Mutations in a nanobody directed at a RidA family protein

The target was a RidA family protein from Actinomycetes, and the site was a patch of loops where acidic side chains lay beside exposed hydrophobic ones. Every effect reported here, like every structure, came from a computed prediction of the interface rather than a measurement.

Target sequence: MSKTAVSTENAPKPPAKFSQAVRKGNLLQVAGQVAFDPATNEIVGDDVVGQTRQTFKNIEAVLAEAGSSLADAIMVRVYLTDTAHFAPFNEVYNELIGDAPHAARTTVYVGLPGELLVEIDVLCVVD

Starting nanobody, numbered sequentially rather than by an antibody scheme: DVQLVESGGGLVQPGGSLRLSCAASGFIFSKYDMGWFRQAPGKEREFIGSISKKRGRTFYAVSEKGRFTISRDNSKNTLYLQMNSLRPEDTAVYYCAAAKGAFGYGMPTYWGQGTLVTVSS

Structure prediction before any mutation:
């Protein structure tokens, strides 16, 4: 089964040769999203809380274009720039991720360019 | 009316140093990430490094780390590139750039005209 790209103007346009999400069979992988405003490419949010909200908004726009939602997520990968961001990130994450059963999650600490504080990718299984 | 004007280029011997400046006008400098690129003859433009608008977070291409230092002075609307231990391979036109988002996640919003650096005996 060939893979298909997912594309929406309601999420930031990729700056290189990759897709916002890719579907193959029942698997839907959303590329790492960051806190860009899809219209202006400006970073939304002065802290990890605001950036997490915009990042989730971008993820949800990509999922909606694919006919999916966070309820279909089985794996969430979280990339933070500072261990101090873990607690405030989790407050927003817990608010936005929805009810049990919850996706698996990995959280790691990395460098991100510029003023970016968080990046998130999501793997969904869709029917 | 946006301008990014590079200066400080010229001829330098191998092992020497140069400090490039980029004077910015026509936009709110402190609201943009700033970066440096270069283009050697016959090659594609390559990213050297950047400095973020708020936290001053720097990022360098791996091969340039340790020899080049990027800084900015928001009170003077100026971006700097200090280049040390210059090699003939550093010969290129050097460009200043400004981005609303982050470098590596989109095209820069504004570009300078470039300044030539020649490293030769």
């Amino acid at each position: 089964m060939s893979k298909t790209a997912v594309s929406t103007e309601n999420a930031p346009k990729p700056p290189a040769k990759f897709s916002q999400a890719v579907r193959k069979g029942n698997l839907l992988q959303v590329a790492g999203q960051v806190a860009f405003d899809p219209a202006t490419n400006e970073i939304v949010g002065d802290d990890v809380v605001g950036q997490t909200r915009q990042t989730f908004k971008n993820i949800e726009a990509v999922l909606a274009e694919a006919g999916s939602s966070l309820a279909d997520a089985i794996m969430v990968r979280v990339y933070l720039t500072d261990t101090a961001h873990f607690a405030p990130f989790n407050e927003v994450y817990n608010e936005l991720i929805g009810d049990a059963p919850h996706a698996a999650r990995t959280t790691v600490y990395v460098g991100l360019p510029g003023e970016l504080l968080v990046e998130i990718d999501v793997l969904c299984v869709v029917d | 009316d946006v301008q990014l004007v590079e200066s400080g280029g010229g001829l330098v011997q191998p092992g020497g140093s140069l400090r490039l400046s980029c004077a910015a006008s026509g936009f709110i400098f402190s609201k943009y990430d700033m970066g440096w690129f270069r283009q050697a003859p016959g090659k594609e433009r390559e990213f050297i490094g950047s400095i973020s608008k708020k936290r001053g977070r720097t990022f360098y291409a791996v091969s340039e780390k340790g020899r080049f230092t990027i800084s900015r002075d928001n009170s003077k609307n100026t971006l700097y590139l200090q280049m040390n231990s210059l090699r003939p391979e550093d010969t290129a036109v050097y460009y200043c750039a400004a981005a609303k988002g982050a470098f590596g996640y989109g095209m820069p919003t504004y570009w300078g005209q470039g300044t030539l650096v020649t490293v030769s005996s």

In the starting model, the binder's CDR2 gathered around target E115 and the neighbouring backbone, while CDR3 rested against target F36 and P113 and formed a salt bridge to target E42. Each design was made from the best one so far, called the template.

1. The first mutation was F to R at position 103 in CDR3, where the phenylalanine only grazed target P113. The variant's predicted affinity sank below the template's, and the mutation was dropped. No reliable pose emerged, so the cause was uncertain, though a charge may have been unwelcome beside a nonpolar patch.

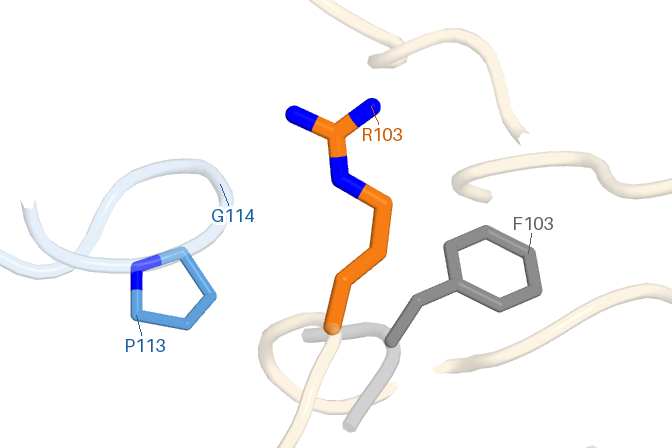
F to R at position 103 near target P113 and G114, with the old side chain gray, the new one orange and target residues blue. Each close-up shows one of several predicted models, with close polar atoms joined by dashes; some don't hold up in repeat predictions, and the text doesn't count them.

2. Next came G to F at position 104, a CDR3 glycine in glancing contact with target P15. With the phenylalanine, modelled affinity held steady, and the template stayed as it was. The ring touched that proline just as lightly, so the extra bulk apparently found little to pack against.

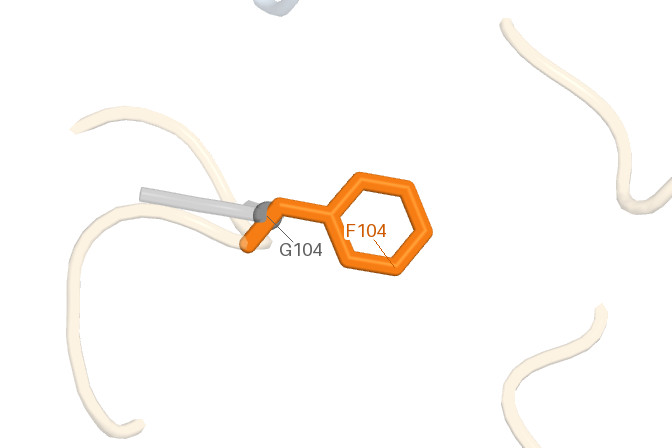
G to F at position 104, with no target residue near enough to draw.

3. In CDR2, S to N at position 52 replaced a serine that sat against target G114 and E115 and hydrogen-bonded to the latter. Predicted binding was lower, and the serine was kept. The variant could not be placed with confidence, but asparagine may have been too long for such a close contact.

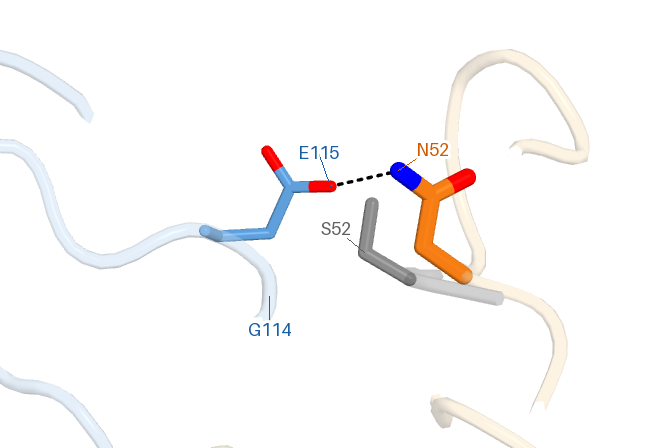
S to N at position 52, beside target G114 and E115.

4. This design combined Y to S at position 32, A to G at position 102 and Y to W at position 105. Binder Y32, in CDR1, had no stable contact; in CDR3, A102 lay on target P113, and Y105 on target V34, F36, P113 and L116. The computed effect was unfavorable, and all three were discarded. With several changes and no dependable pose, the loss could not be assigned to any one.

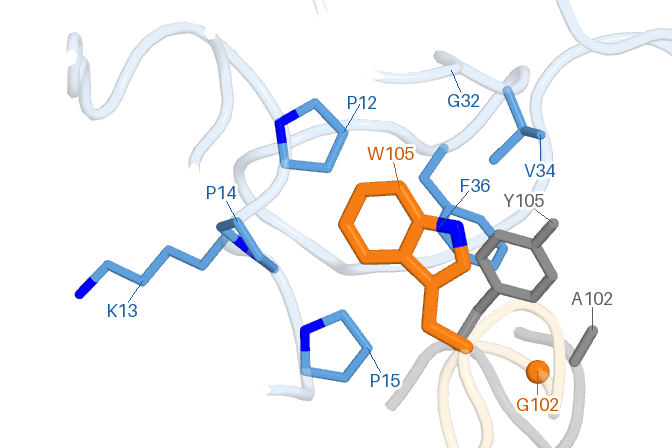
Y to W at position 105 and A to G at position 102, with target residues including P15, V34 and F36.

5. A to V at position 102 enlarged the CDR3 alanine that rested on target P113 alone. With this mutation, binding was predicted to strengthen, and the design became the template. The valine reached target F36, I43, P113 and G114. Elsewhere, binder R57 gained packing and a hydrogen bond with target T81, while binder Y105 lost target L116. The two added methyl groups probably filled hydrophobic space that alanine had left open.

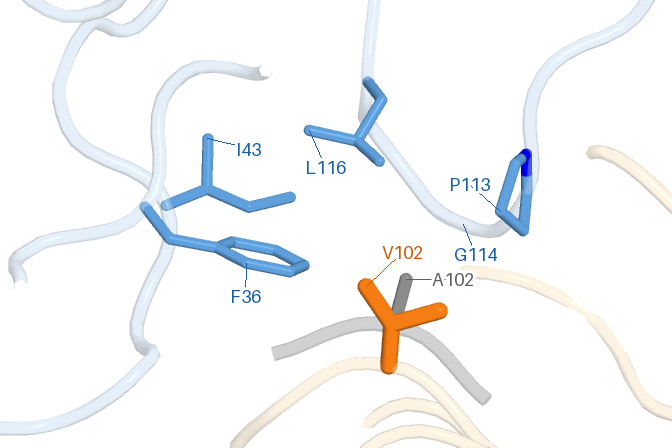
A to V at position 102, among target F36, I43, P113, G114 and L116.

6. G to Q at position 56 altered a CDR2 glycine that just brushed target E115. The variant's predicted affinity stayed level with the template's, and it was not adopted. Glutamine made the same marginal contact, which suggested that this position lay at the rim of the interface.

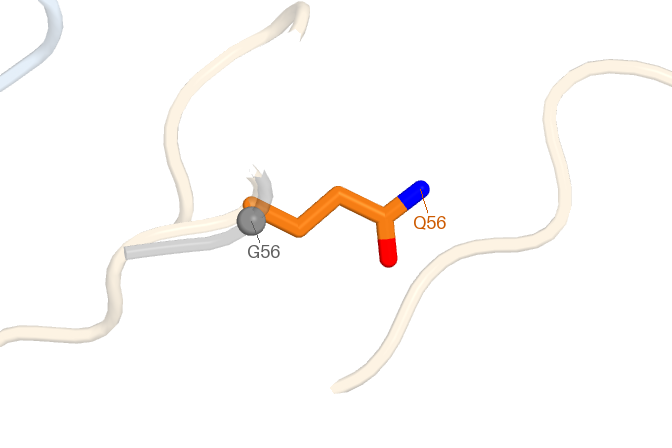
G to Q at position 56, with no target residue within drawing distance.

7. Three CDR2 mutations came together: S to D at position 52, G to N at position 56 and R to A at position 57. The serine had hydrogen-bonded to target E115 and the glycine had skimmed it, while the arginine had bonded to target T81 and the backbone of G114 and L116. With all three, modelled affinity fell sharply, and the template stood. There was no trustworthy pose. Placing a carboxylate beside target E115 and removing the arginine's hydrogen bonds were both plausible causes.

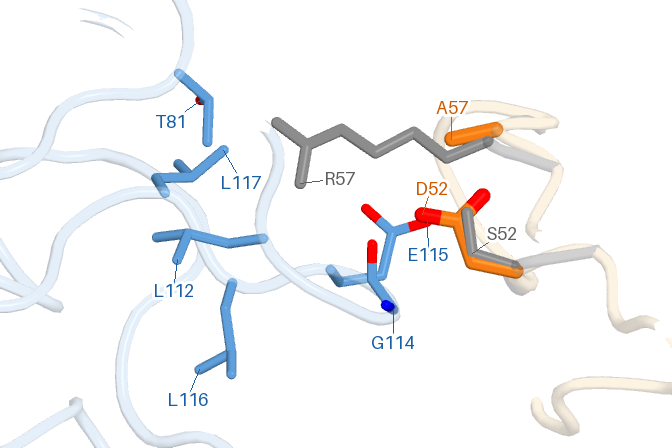
R to A at position 57 and S to D at position 52, laid onto the template's pose near target T81, G114, E115 and L116.

8. This design carried K to R at position 53 in CDR2, with Y to F at position 105 and M to A at position 107 in CDR3. The lysine had scarcely reached target E115, the tyrosine had lain against target P15, F36 and P113, and the methionine had no lasting contact. Predicted binding was higher, and all three entered the template. Binder R53 packed against target E115 and bonded to it through its own backbone. Binder F105 kept the ring's contacts and added a backbone hydrogen bond to target N41, and binder V102 gained target L116. The tyrosine hydroxyl seemed dispensable, but no single mutation could be credited.

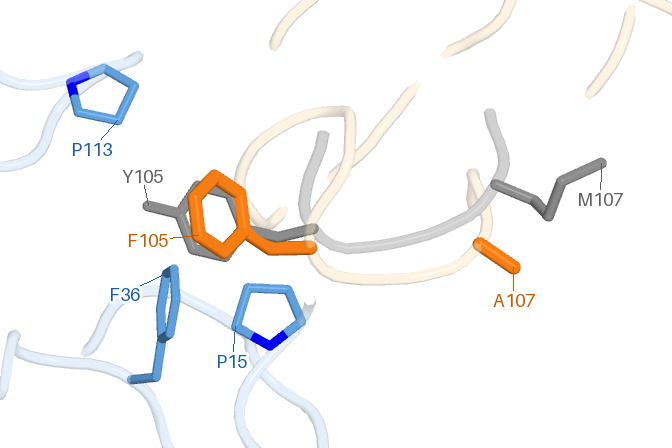
Y to F at position 105 and M to A at position 107, with target P15, F36 and P113.

9. K to R at position 54 changed a CDR2 lysine whose backbone bonded to target E115. The computed effect on binding was unfavorable, so the lysine remained. Arginine preserved that bond and added one to the backbone of target D46, so the contacts did not explain the loss.

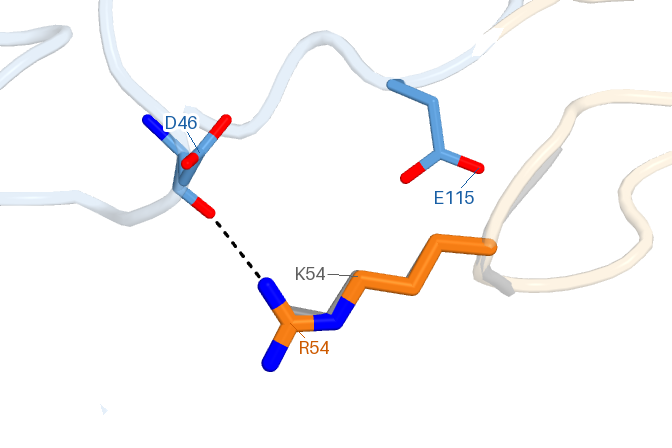
K to R at position 54, near target D46 and E115.

10. T to I at position 109 replaced a CDR3 threonine with no persistent target contact. Binding was predicted to strengthen, and this design became the template. The isoleucine also stayed off the target, but binder A107 now packed against target E42, and binder K54 bonded to the backbone of target D46. The benefit was presumably indirect, perhaps through the way CDR3 was held.

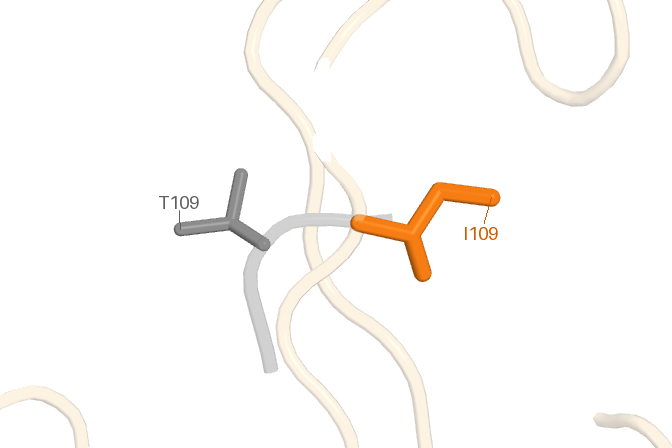
T to I at position 109, with no target residue close enough to show.

11. G to P at position 106 changed a CDR3 glycine that lightly touched target T40 and N41. The variant's predicted affinity dropped below the template's, and the glycine stayed. Proline packed against target P15 and made a backbone bond to N41, while binder V102 and A107 gained target I43 and N41, respectively. However, the bonds from binder F105 to target N41 and binder K54 to target D46 disappeared, as did the packing of binder A107 on target E42. The rigid ring may have reshaped the loop at a net cost.

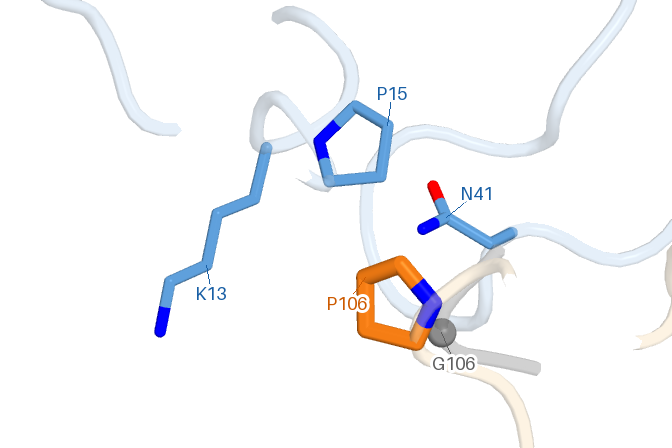
G to P at position 106, with target K13, P15 and N41.

12. This design joined S to T at position 52, F to T at position 105 and P to E at position 108. The CDR2 serine had engaged target G114 and E115; in CDR3, the phenylalanine had covered target P15, F36 and P113, and the proline target E42. Carrying all three, the binder was expected to lose much affinity, and none was kept. Binder T52 preserved the serine's contacts, but T105 lost target P113 and binder E108 made no stable contact. Binder R53 and R55 also lost contacts around target E115, although binder R57 gained a bond to the backbone of target L112. Reduced hydrophobic cover and a new acid near target E42 could both have contributed.

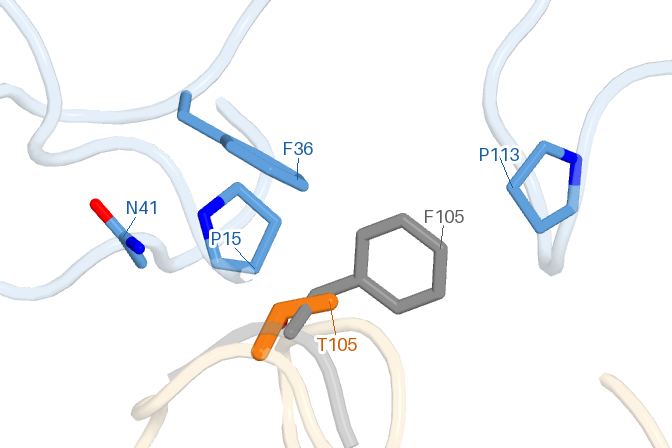
F to T at position 105, with target P15, F36, N41 and P113.

13. K to R at position 54 was combined with V to G at position 102 and F to P at position 105. The lysine had bonded to target D46 and E115, and the two CDR3 residues together had covered target P15, F36, P113 and L116. Predicted binding was far lower, leaving the template unchanged. No convincing pose was found. Stripping the hydrophobic contact probably mattered, though the arginine had also been unfavorable alone.

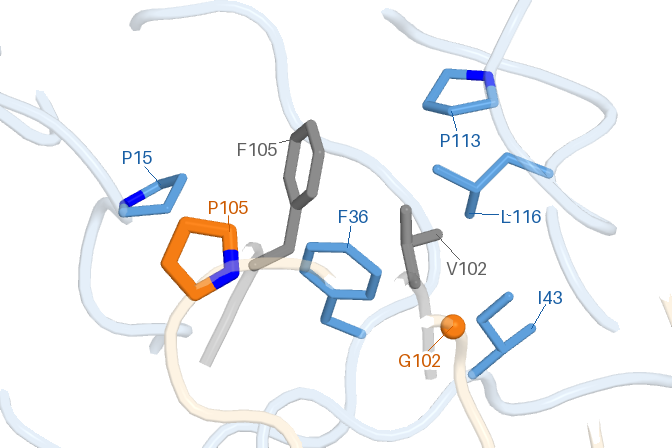
F to P at position 105 and V to G at position 102, laid onto the template's pose near target P15, F36, I43, P113 and L116.

14. S to G at position 52 removed the side chain that lay against target G114 and hydrogen-bonded to E115. The modelled effect was unfavorable, and the serine was retained. Glycine hardly touched target E115, and binder R55 stopped packing against it. Binder R57 traded its bond with target T81 for one to the backbone of L112. Taken with the asparagine result, this suggested a need for a small hydroxyl-bearing side chain.

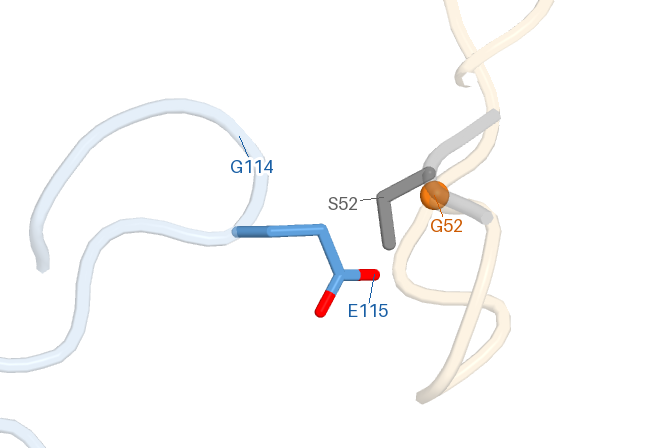
S to G at position 52, beside target G114 and E115.

15. R to K at position 53, V to A at position 102 and A to M at position 107 restored three starting residues. The arginine had contacted target E115, the valine target F36, P113 and L116, and the alanine target E42. Binding was predicted to weaken greatly, and the template stood. Lysine kept the arginine's contacts, but binder A102 reached only target P113, and the methionine had no steady partner. Binder K100 exchanged a backbone bond with target I43 for a salt bridge to E42, and binder F105 lost its bond to target N41. Design 5 implicated the missing valine, though its share was not isolated here.

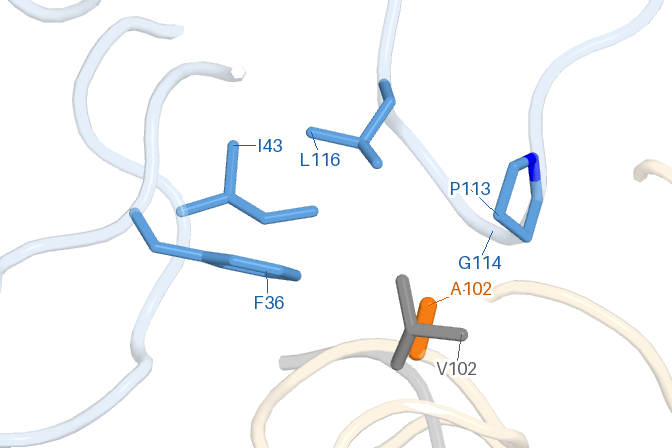
V to A at position 102, among target F36, I43, P113, G114 and L116.

16. R to S at position 57 replaced the CDR2 arginine that engaged target T81 and the backbone of G114 and L116. The variant's predicted affinity sank far below the template's, and the arginine was kept. Serine merely grazed target G114. Binder R55 took up bonds to the same backbone positions but left target L117, and binder A107 left target E42. Arginine's reach and multiple hydrogen-bond donors were apparently hard to replace here.

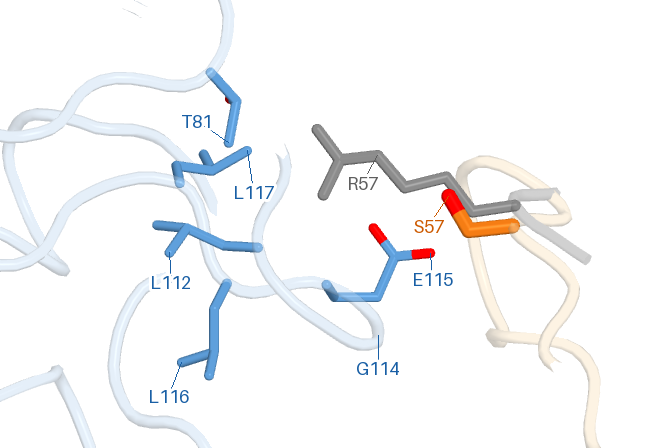
R to S at position 57, with target residues including T81, G114 and L116.

17. R to Y at position 55 changed a CDR2 arginine that packed against target E115 and L117, formed a salt bridge with the former and bonded to the backbone of target D46. With tyrosine, modelled affinity held steady, and the template was retained. The salt bridge and the bond to target D46 were gone, but the packing and a bond from the binder's backbone to target E115 survived. Those may have mattered more than the charge.

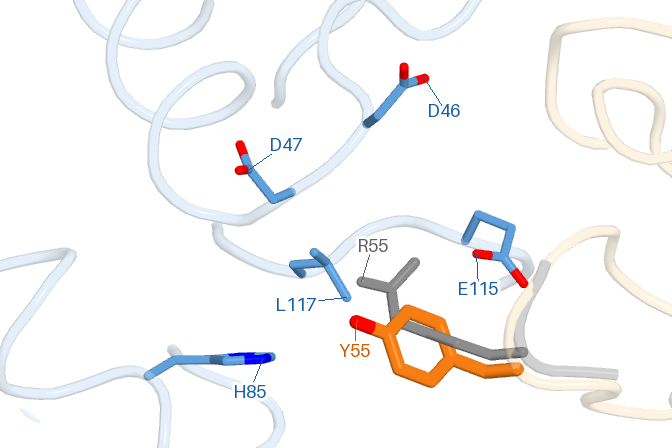
R to Y at position 55, with target residues including D46, E115 and L117.

The best design overall was design 10, which differed from the start by R53, V102, F105, A107 and I109. It was predicted to bind far better than the starting nanobody, although confidence in its modelled interface was only moderate.

Final sequence: DVQLVESGGGLVQPGGSLRLSCAASGFIFSKYDMGWFRQAPGKEREFIGSISRKRGRTFYAVSEKGRFTISRDNSKNTLYLQMNSLRPEDTAVYYCAAAKGVFGFGAPIYWGQGTLVTVSS

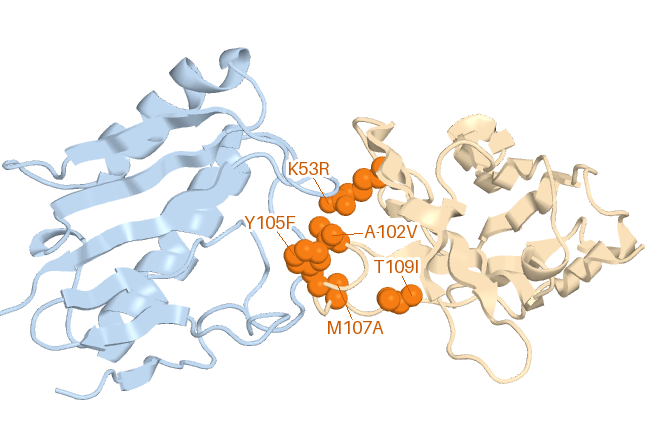
The whole final complex, with the target pale blue, the binder pale orange and the side chains that differ from the start as orange spheres.

The predictions favored a binder with a polar grip in CDR2 and a hydrophobic one in CDR3. In CDR2, that meant a small hydroxyl at position 52 facing target E115, backbone hydrogen bonds to that glutamate from binder positions 53 to 55, and arginine at 57 reaching target T81 and the backbone of G114 and L116. Binder position 54 did better with lysine than arginine, whereas 55 tolerated tyrosine and 56 glutamine.

In CDR3, they favored valine at 102 and phenylalanine at 105 over target P15, F36, P113 and L116, with binder A107 and P108 against target E42 and isoleucine at binder position 109. The evidence for positions 53, 105, 107 and 108 came only from combined mutations. The changes to avoid were shortening binder R57, replacing S52 with glycine or asparagine, shrinking the hydrophobic pair at 102 and 105, and placing arginine at 103 or proline at 106.